# Designing a minibinder for a YdhG-like domain-containing protein

Target sequence: MAQRYDTVDEYVASFPVEVQVKLQAMRATVRAAAPAAVELISYGMPTYKLHGRALVHFAGWTSYLSLYPTPAEDGTDGALERELRPYRATKATARFPLDRELPLPLVARIVEALLRQREDGLGS

Starting binder sequence: DEEELKEEIKEMKEFFQEIVEEFIEEISKTPDEKTRKEKIKFFRALIEEMVEYFRENLKRFREEEQEQ

The predicted pose of the binder on its target:
Amino acid sequence: MAQRYDTVDEYVASFPVEVQVKLQAMRATVRAAAPAAVELISYGMPTYKLHGRALVHFAGWTSYLSLYPTPAEDGTDGALERELRPYRATKATARFPLDRELPLPLVARIVEALLRQREDGLGS
Amino acid sequence: DEEELKEEIKEMKEFFQEIVEEFIEEISKTPDEKTRKEKIKFFRALIEEMVEYFRENLKRFREEEQEQ
């Protein structure tokens, strides 16, 4: 079985119009925060790879958008964890309800933290 | 390179675990039978893609170990 969609444009177009607006806002935020990442579809959802390795994914569901992975809780910025906690569904997943505005600045900070952790973990 | 590959596989495993749980939850909360069947079909295709990921990356892992 192949992927349902070949591009993020096609993926977004498959959702109701009001959800498309939020998906495009999240997409734009992720791309701005990780401009070196390559955008593609993997596992049926938007995926951003940096140097051939997946950095972050997001997806639309019936009542929320999800983002994977969240940065580790023992990060260097306790302020980020405080802002993230209301949206943290599991240790590795954030869920952003569709019935309210997306916290796009938080999304950007999450991606920036993932980039930092990727660099620290590789010992660069 | 082997340690970088192990870390990548661990991250993908964790990601797969998260989205599998979300699909199961989404399917279980879908009352419309036609819609639920479409989600199950999509989920099966997703699982096949996950299996292929492991096939490719475990093959790379074995090849790298043997070439050292």

All structures and binding outcomes here are computed predictions, and none comes from an experiment.

## The ends of the first helix

Trial 1. What happens on changing binder glutamate 8 to leucine and glutamate 26 to aspartate?

Result: The pair is predicted to diminish binding sharply, leaving no reliable pose. In the parent (the best design so far), Glu8 lies against target Arg53, while Glu26 rests on target Trp61 and hydrogen-bonds to Thr62. Leucine removes a charge and aspartate shortens the reach, so either could be responsible.

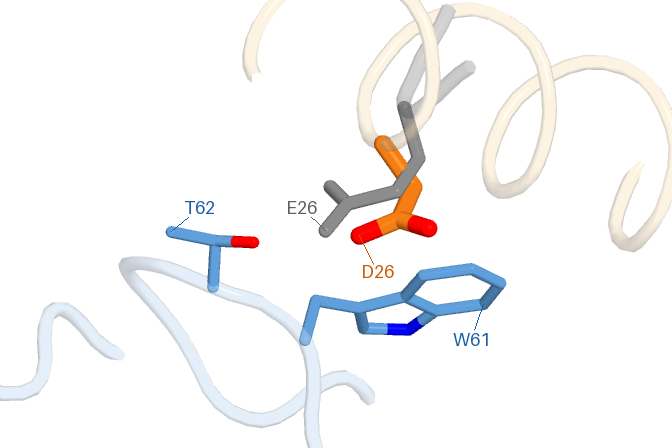
Binder glutamate 26 to aspartate, overlaid on the parent's pose near target Trp61 and Thr62, with the old side chain gray, the new one orange and target residues blue. Only one of the repeated predictions is pictured each time, with dashes for its possible hydrogen bonds; the text counts only contacts that most of the models share.

Trial 2. What about binder glutamate 8 to serine with glutamate 26 to arginine?

Result: This variant also underperforms badly in silico, with no dependable placement. Serine may be too short to reach target Arg53, and arginine cannot accept hydrogen bonds from target Thr62 as a carboxylate can.

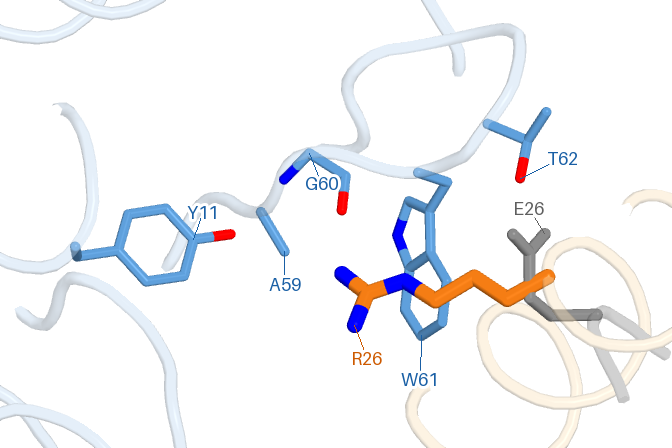
Binder glutamate 26 to arginine, overlaid on the parent's pose near target Gly60, Trp61 and Thr62.

## The central face and its edges

Trial 3. How does the binder respond to phenylalanine 16 to tryptophan and tyrosine 53 to tryptophan?

Result: Predicted binding is essentially unchanged, and the parent stays. Binder Trp16 lies against target Tyr43 as phenylalanine does, and position 53, on the second helix, still only grazes it. The larger rings seem to fit without adding anything useful.

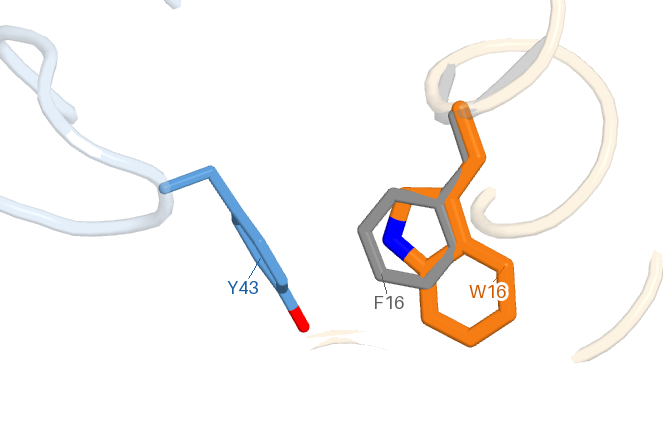
Binder phenylalanine 16 to tryptophan beside target Tyr43.

Trial 4. What follows from binder glutamate 18 to methionine and glutamate 22 to leucine?

Result: These substitutions are predicted to diminish binding severely, and the pose becomes uncertain. The parent's Glu18 hydrogen-bonds to target Thr90 and Thr93. Its Glu22 hydrogen-bonds to target Trp61, Ser66 and Tyr68 and forms a salt bridge with Arg95. Nonpolar side chains cannot sustain this network, which probably explains the loss.

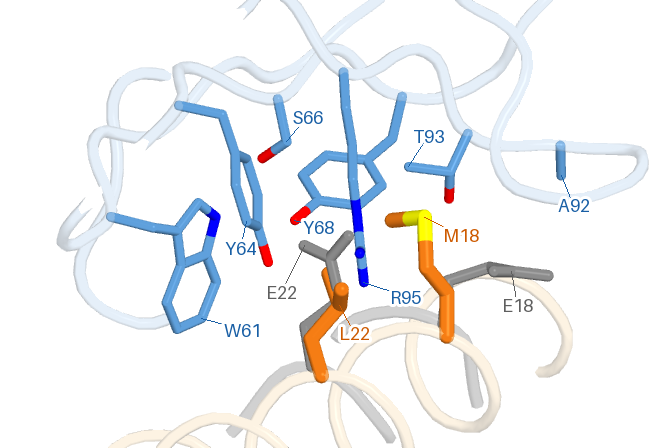
Binder glutamate 18 to methionine and glutamate 22 to leucine, overlaid on the parent's pose near target Tyr68, Thr93 and Arg95.

Trial 5. What do binder glutamate 22 to tryptophan and phenylalanine 23 to leucine do?

Result: In silico, the variant greatly underperforms the parent and finds no convincing pose. Tryptophan puts a bulky, uncharged ring where Glu22 pairs with target Arg95, a plausible cause. However, binder Phe23, which leans on target Trp61, changes too.

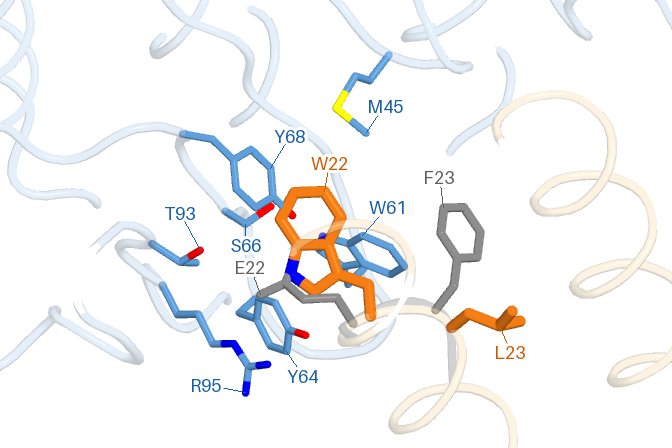
Binder glutamate 22 to tryptophan and phenylalanine 23 to leucine, overlaid on the parent's pose near target Trp61, Tyr68 and Arg95.

Trial 6. How do binder glutamate 7 to aspartate and glutamate 49 to leucine fare?

Result: Together they are predicted to diminish binding steeply, with no trustworthy pose. Binder Glu7 only brushes target Arg53, whereas Glu49, on the second helix, hydrogen-bonds to target Gln3 and the Tyr43 backbone. Leucine's side chain can make neither bond, so it is the likelier cause.

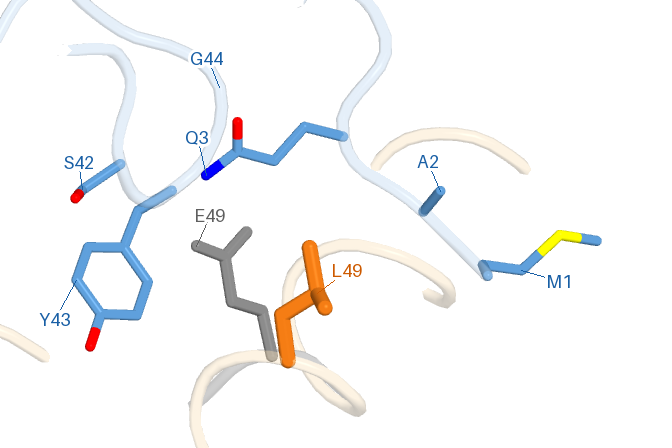
Binder glutamate 49 to leucine, overlaid on the parent's pose near target Gln3, Ser42 and Tyr43.

Trial 7. What is the effect of binder glutamate 11 to phenylalanine alone?

Result: The variant underperforms in silico, so the starting design remains the parent. Glu11 forms salt bridges with target Arg53 and Arg118, while phenylalanine settles against target Ala54 and Pro69. The new nonpolar contact apparently does not repay the lost charge pairing.

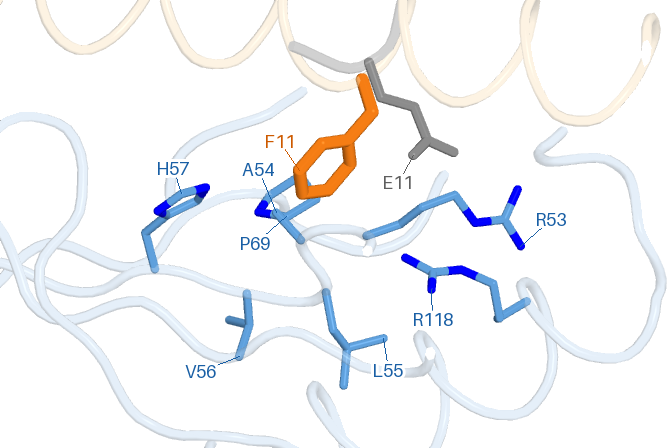
Binder glutamate 11 to phenylalanine among target Arg53, Ala54, Pro69 and Arg118.

## The second helix and the target's loops

Trial 8. What comes of binder leucine 46 to isoleucine?

Result: This substitution is predicted to boost binding and is carried forward. Leucine touches target Tyr43, and isoleucine reaches Gly44 as well, while binder Phe42 loses its contact with that glycine. Branching closer to the backbone may fit this loop more snugly.

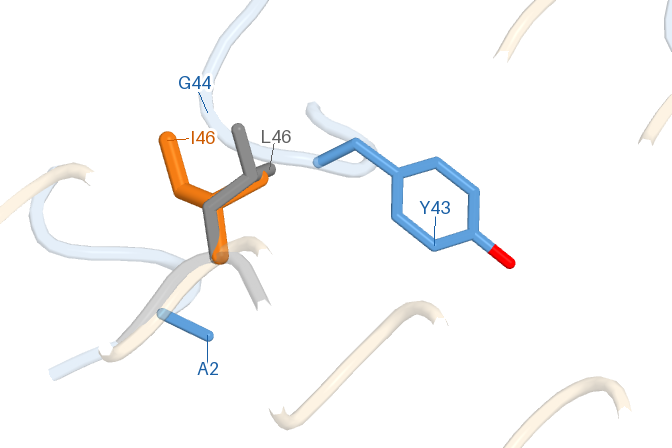
Binder leucine 46 to isoleucine beside target Tyr43 and Gly44.

Trial 9. What about binder glutamate 26 to asparagine with glutamate 49 to glycine?

Result: The pair heavily underperforms the new parent in silico, and its placement is unresolved. Asparagine is shorter than Glu26 and uncharged, which may weaken the bonds to target Thr62. Glycine removes the side chain that bonds to the target's Tyr43 backbone and may also loosen the helix.

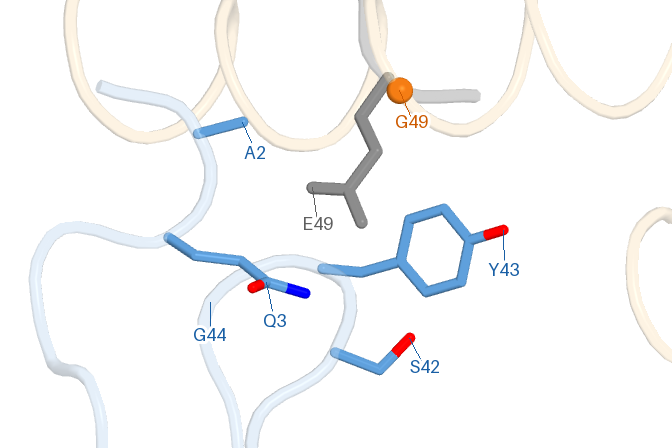
Binder glutamate 49 to glycine, overlaid on the parent's pose near target Ala2, Ser42 and Tyr43.

## The middle of the first helix

Trial 10. What does binder phenylalanine 15 to tyrosine do?

Result: It is predicted to diminish binding drastically. Phe15 nestles among target Tyr43, Met45, His57 and Tyr68. With tyrosine, the binder adopts a different pose, in which this residue meets target Gln3 and Arg4 and hydrogen-bonds to the Gly44 backbone. The original pocket may accommodate an added hydroxyl poorly.

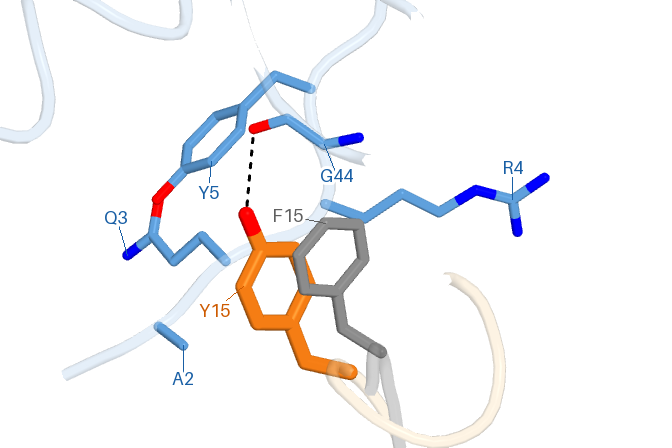
Binder phenylalanine 15 to tyrosine near target Gln3, Arg4 and Gly44, with the old binder overlaid on the variant's pose.

Trial 11. How do binder isoleucine 19 to leucine and phenylalanine 42 to histidine compare with the parent?

Result: The variant outperforms it in silico, and both substitutions are kept. Position 19 stays against target Met45 but trades Tyr68 for Trp61. On the second helix, position 42 moves from target Arg4 to Ala2, which binder Ala45 no longer touches. Leucine may suit the nonpolar patch better, but neither substitution can be credited alone.

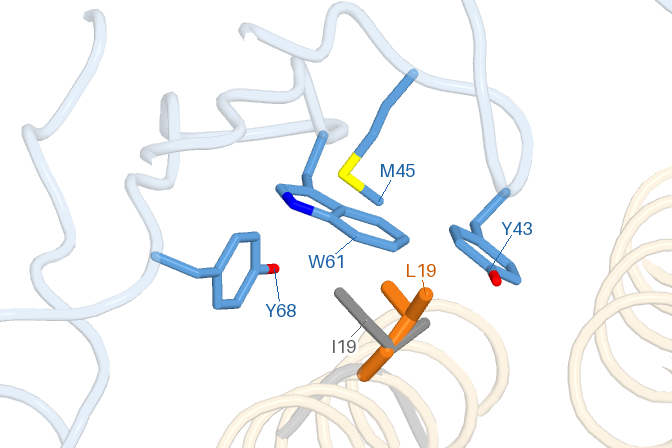
Binder isoleucine 19 to leucine among target Met45, Trp61 and Tyr68.

Trial 12. What happens with binder phenylalanine 23 to leucine and glutamate 25 to leucine?

Result: The combination is predicted to boost binding and becomes the parent. Position 23 still leans on target Trp61, and position 25 still only skims target Tyr64 and Arg95, so the contacts leave the gain unexplained. Leucine being acceptable at 23 does point toward Trp22 as the problem in trial 5.

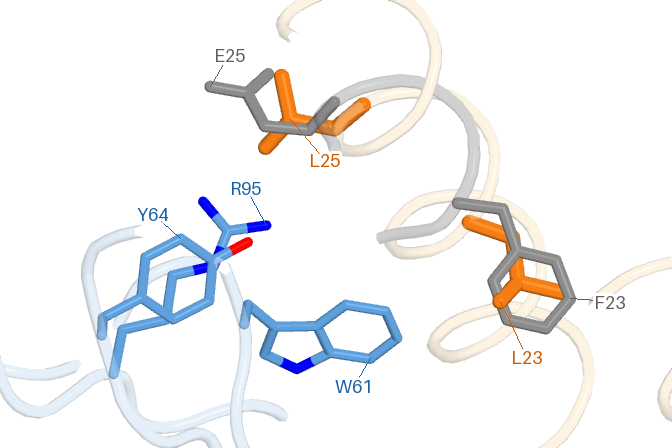
Binder phenylalanine 23 to leucine and glutamate 25 to leucine near target Trp61, Tyr64 and Arg95.

Trial 13. What follows from binder glutamate 22 to alanine and tyrosine 53 to aspartate?

Result: This pair underperforms in silico and is dropped. Ala22 still touches target Trp61 but gives up the hydrogen bonds to Tyr64 and Tyr68 and the salt bridge to Arg95. Binder Asp53 gains a hydrogen bond to target Tyr43. Elsewhere, binder Glu11, Met12 and Glu14 lose contact with target Arg118, Tyr43 and Ala92, respectively, suggesting a looser first helix.

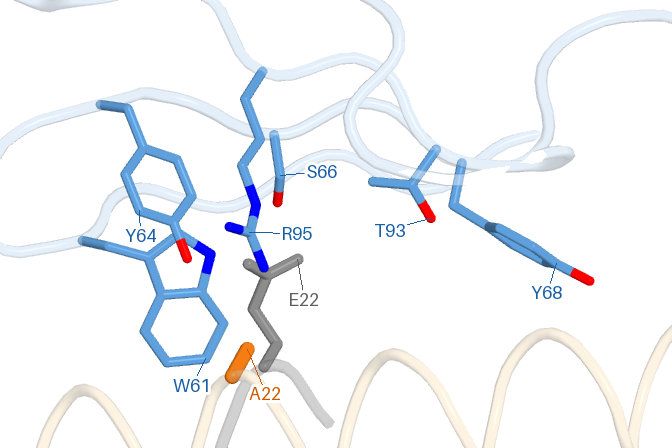
Binder glutamate 22 to alanine near target Trp61, Tyr64, Tyr68 and Arg95.

## Around target Tyr43

Trial 14. What is the effect of binder methionine 50 to leucine and glutamate 52 to arginine?

Result: Predicted binding holds about level, and neither is retained. Leucine takes over methionine's contact with target Tyr43, although binder Phe16 loses its own. Arg52 just grazes target Ala2, where glutamate has no stable contact. The exchange seems to offer the target little that is new.

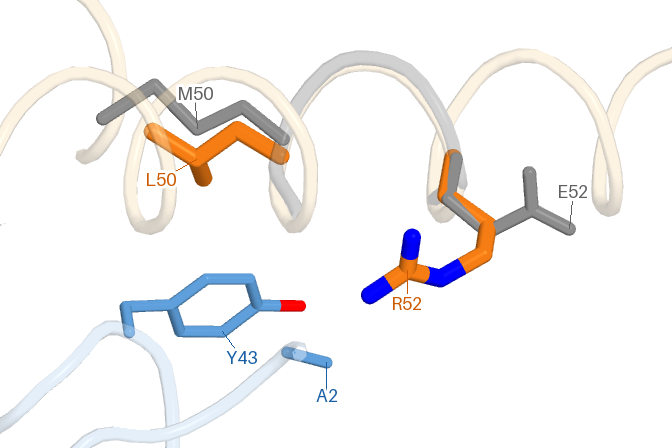
Binder methionine 50 to leucine and glutamate 52 to arginine near target Ala2 and Tyr43.

Trial 15. How do binder glutamate 26 to threonine and glutamate 49 to isoleucine fare?

Result: They are predicted to diminish binding greatly, leaving no credible pose. Threonine may be too short to reach target Thr62, and isoleucine's side chain cannot bond to the target's Tyr43 backbone. Every variant at either position also carries another substitution, so their individual importance remains an inference.

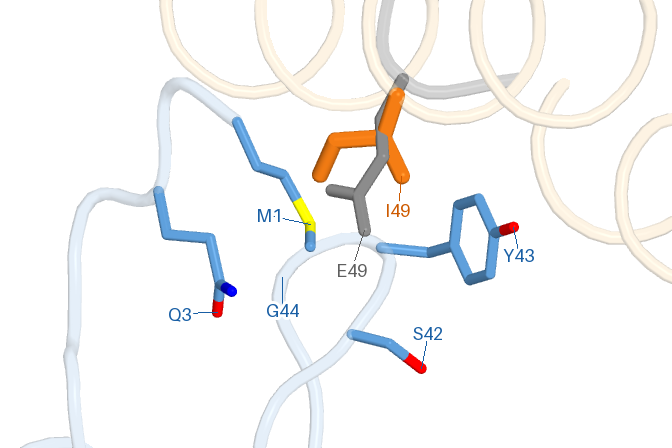
Binder glutamate 49 to isoleucine, overlaid on the parent's pose near target Ser42, Tyr43 and Gly44.

Trial 16. What does binder tyrosine 53 to aspartate do by itself?

Result: In silico it roughly matches the parent, which stays. Aspartate turns a glancing contact with target Tyr43 into packing and a hydrogen bond, but binder Met12 loses touch with that ring, perhaps offsetting the gain. This implicates Ala22 in the decline in trial 13.

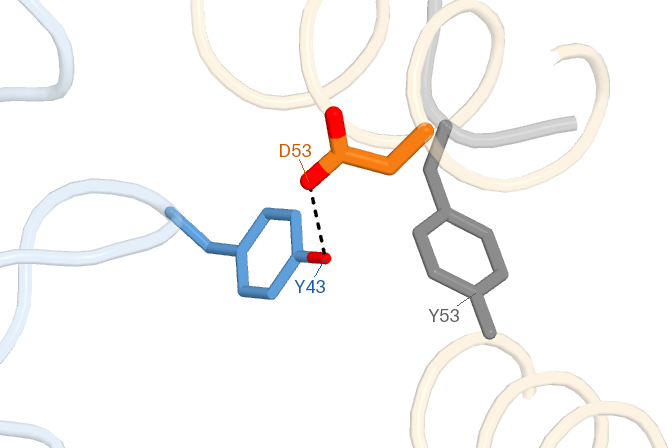
Binder tyrosine 53 to aspartate beside target Tyr43.

Trial 17. What about binder glutamate 4 to lysine with phenylalanine 15 to tyrosine?

Result: The variant underperforms by a wide margin in silico and is set aside. Lys4 loses glutamate's faint contact with target Arg53 and Leu122. Tyr15 stays in the pocket, hydrogen-bonding to target His57 and, through the backbone, Tyr68, but loses Met45.

Binder Leu25 and Glu26 gain packing against target Tyr64 and Thr62, while binder Glu8, Glu11 and Glu14 lose their links to target Arg53, Arg118 and Ala92. As in trial 10, the hydroxyl may disturb the helix's seating, though lysine could contribute.

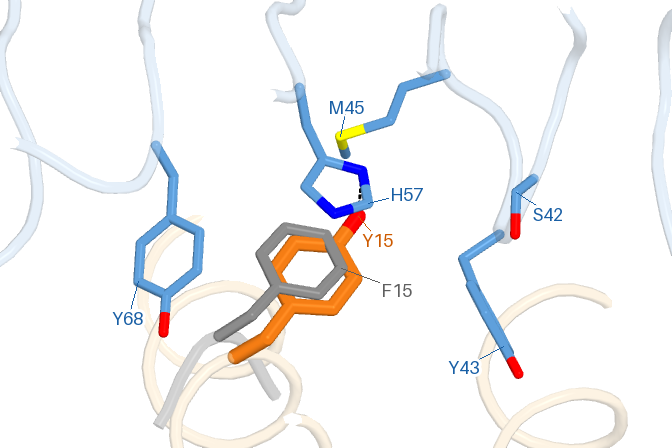
Binder phenylalanine 15 to tyrosine among target Tyr43, Met45, His57 and Tyr68.

## The whole interface

The best design comes from trial 12 and carries leucine 46 to isoleucine, isoleucine 19 to leucine, phenylalanine 42 to histidine, phenylalanine 23 to leucine and glutamate 25 to leucine. It far outperforms the starting design in silico, with a confidently modelled interface in which binder His42 rests on target Arg4.

Final binder sequence: DEEELKEEIKEMKEFFQELVEELILEISKTPDEKTRKEKIKHFRAIIEEMVEYFRENLKRFREEEQEQ

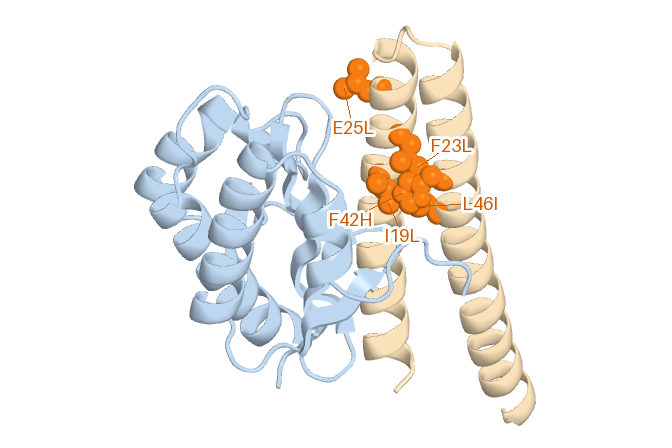
The final complex, with the target pale blue, the binder pale orange and side chains that differ from the start as orange spheres.

The predictions favor a nonpolar center. Binder Phe15 fills the pocket of target Tyr43, Met45, His57 and Tyr68, while binder Leu19 and Leu23 cover target Trp61. Binder Met12, Phe16, Ile46 and Met50 surround target Tyr43, with isoleucine preferred over leucine at 46.

Around that center, the predictions favor glutamates. Binder Glu11 pairs with target Arg53 and Arg118, and binder Glu22 with target Arg95, Tyr64 and Tyr68. With support only from paired substitutions, binder Glu18, Glu26 and Glu49 also appear worth keeping for their hydrogen bonds to target Thr90 and Thr93, Thr62, and the Tyr43 backbone, respectively.

Binder positions 16, 50, 52 and 53 tolerate the changes tried without predicted benefit. The predictions argue against adding a hydroxyl at position 15, and against replacing the anchoring glutamates with shorter, nonpolar or positively charged side chains.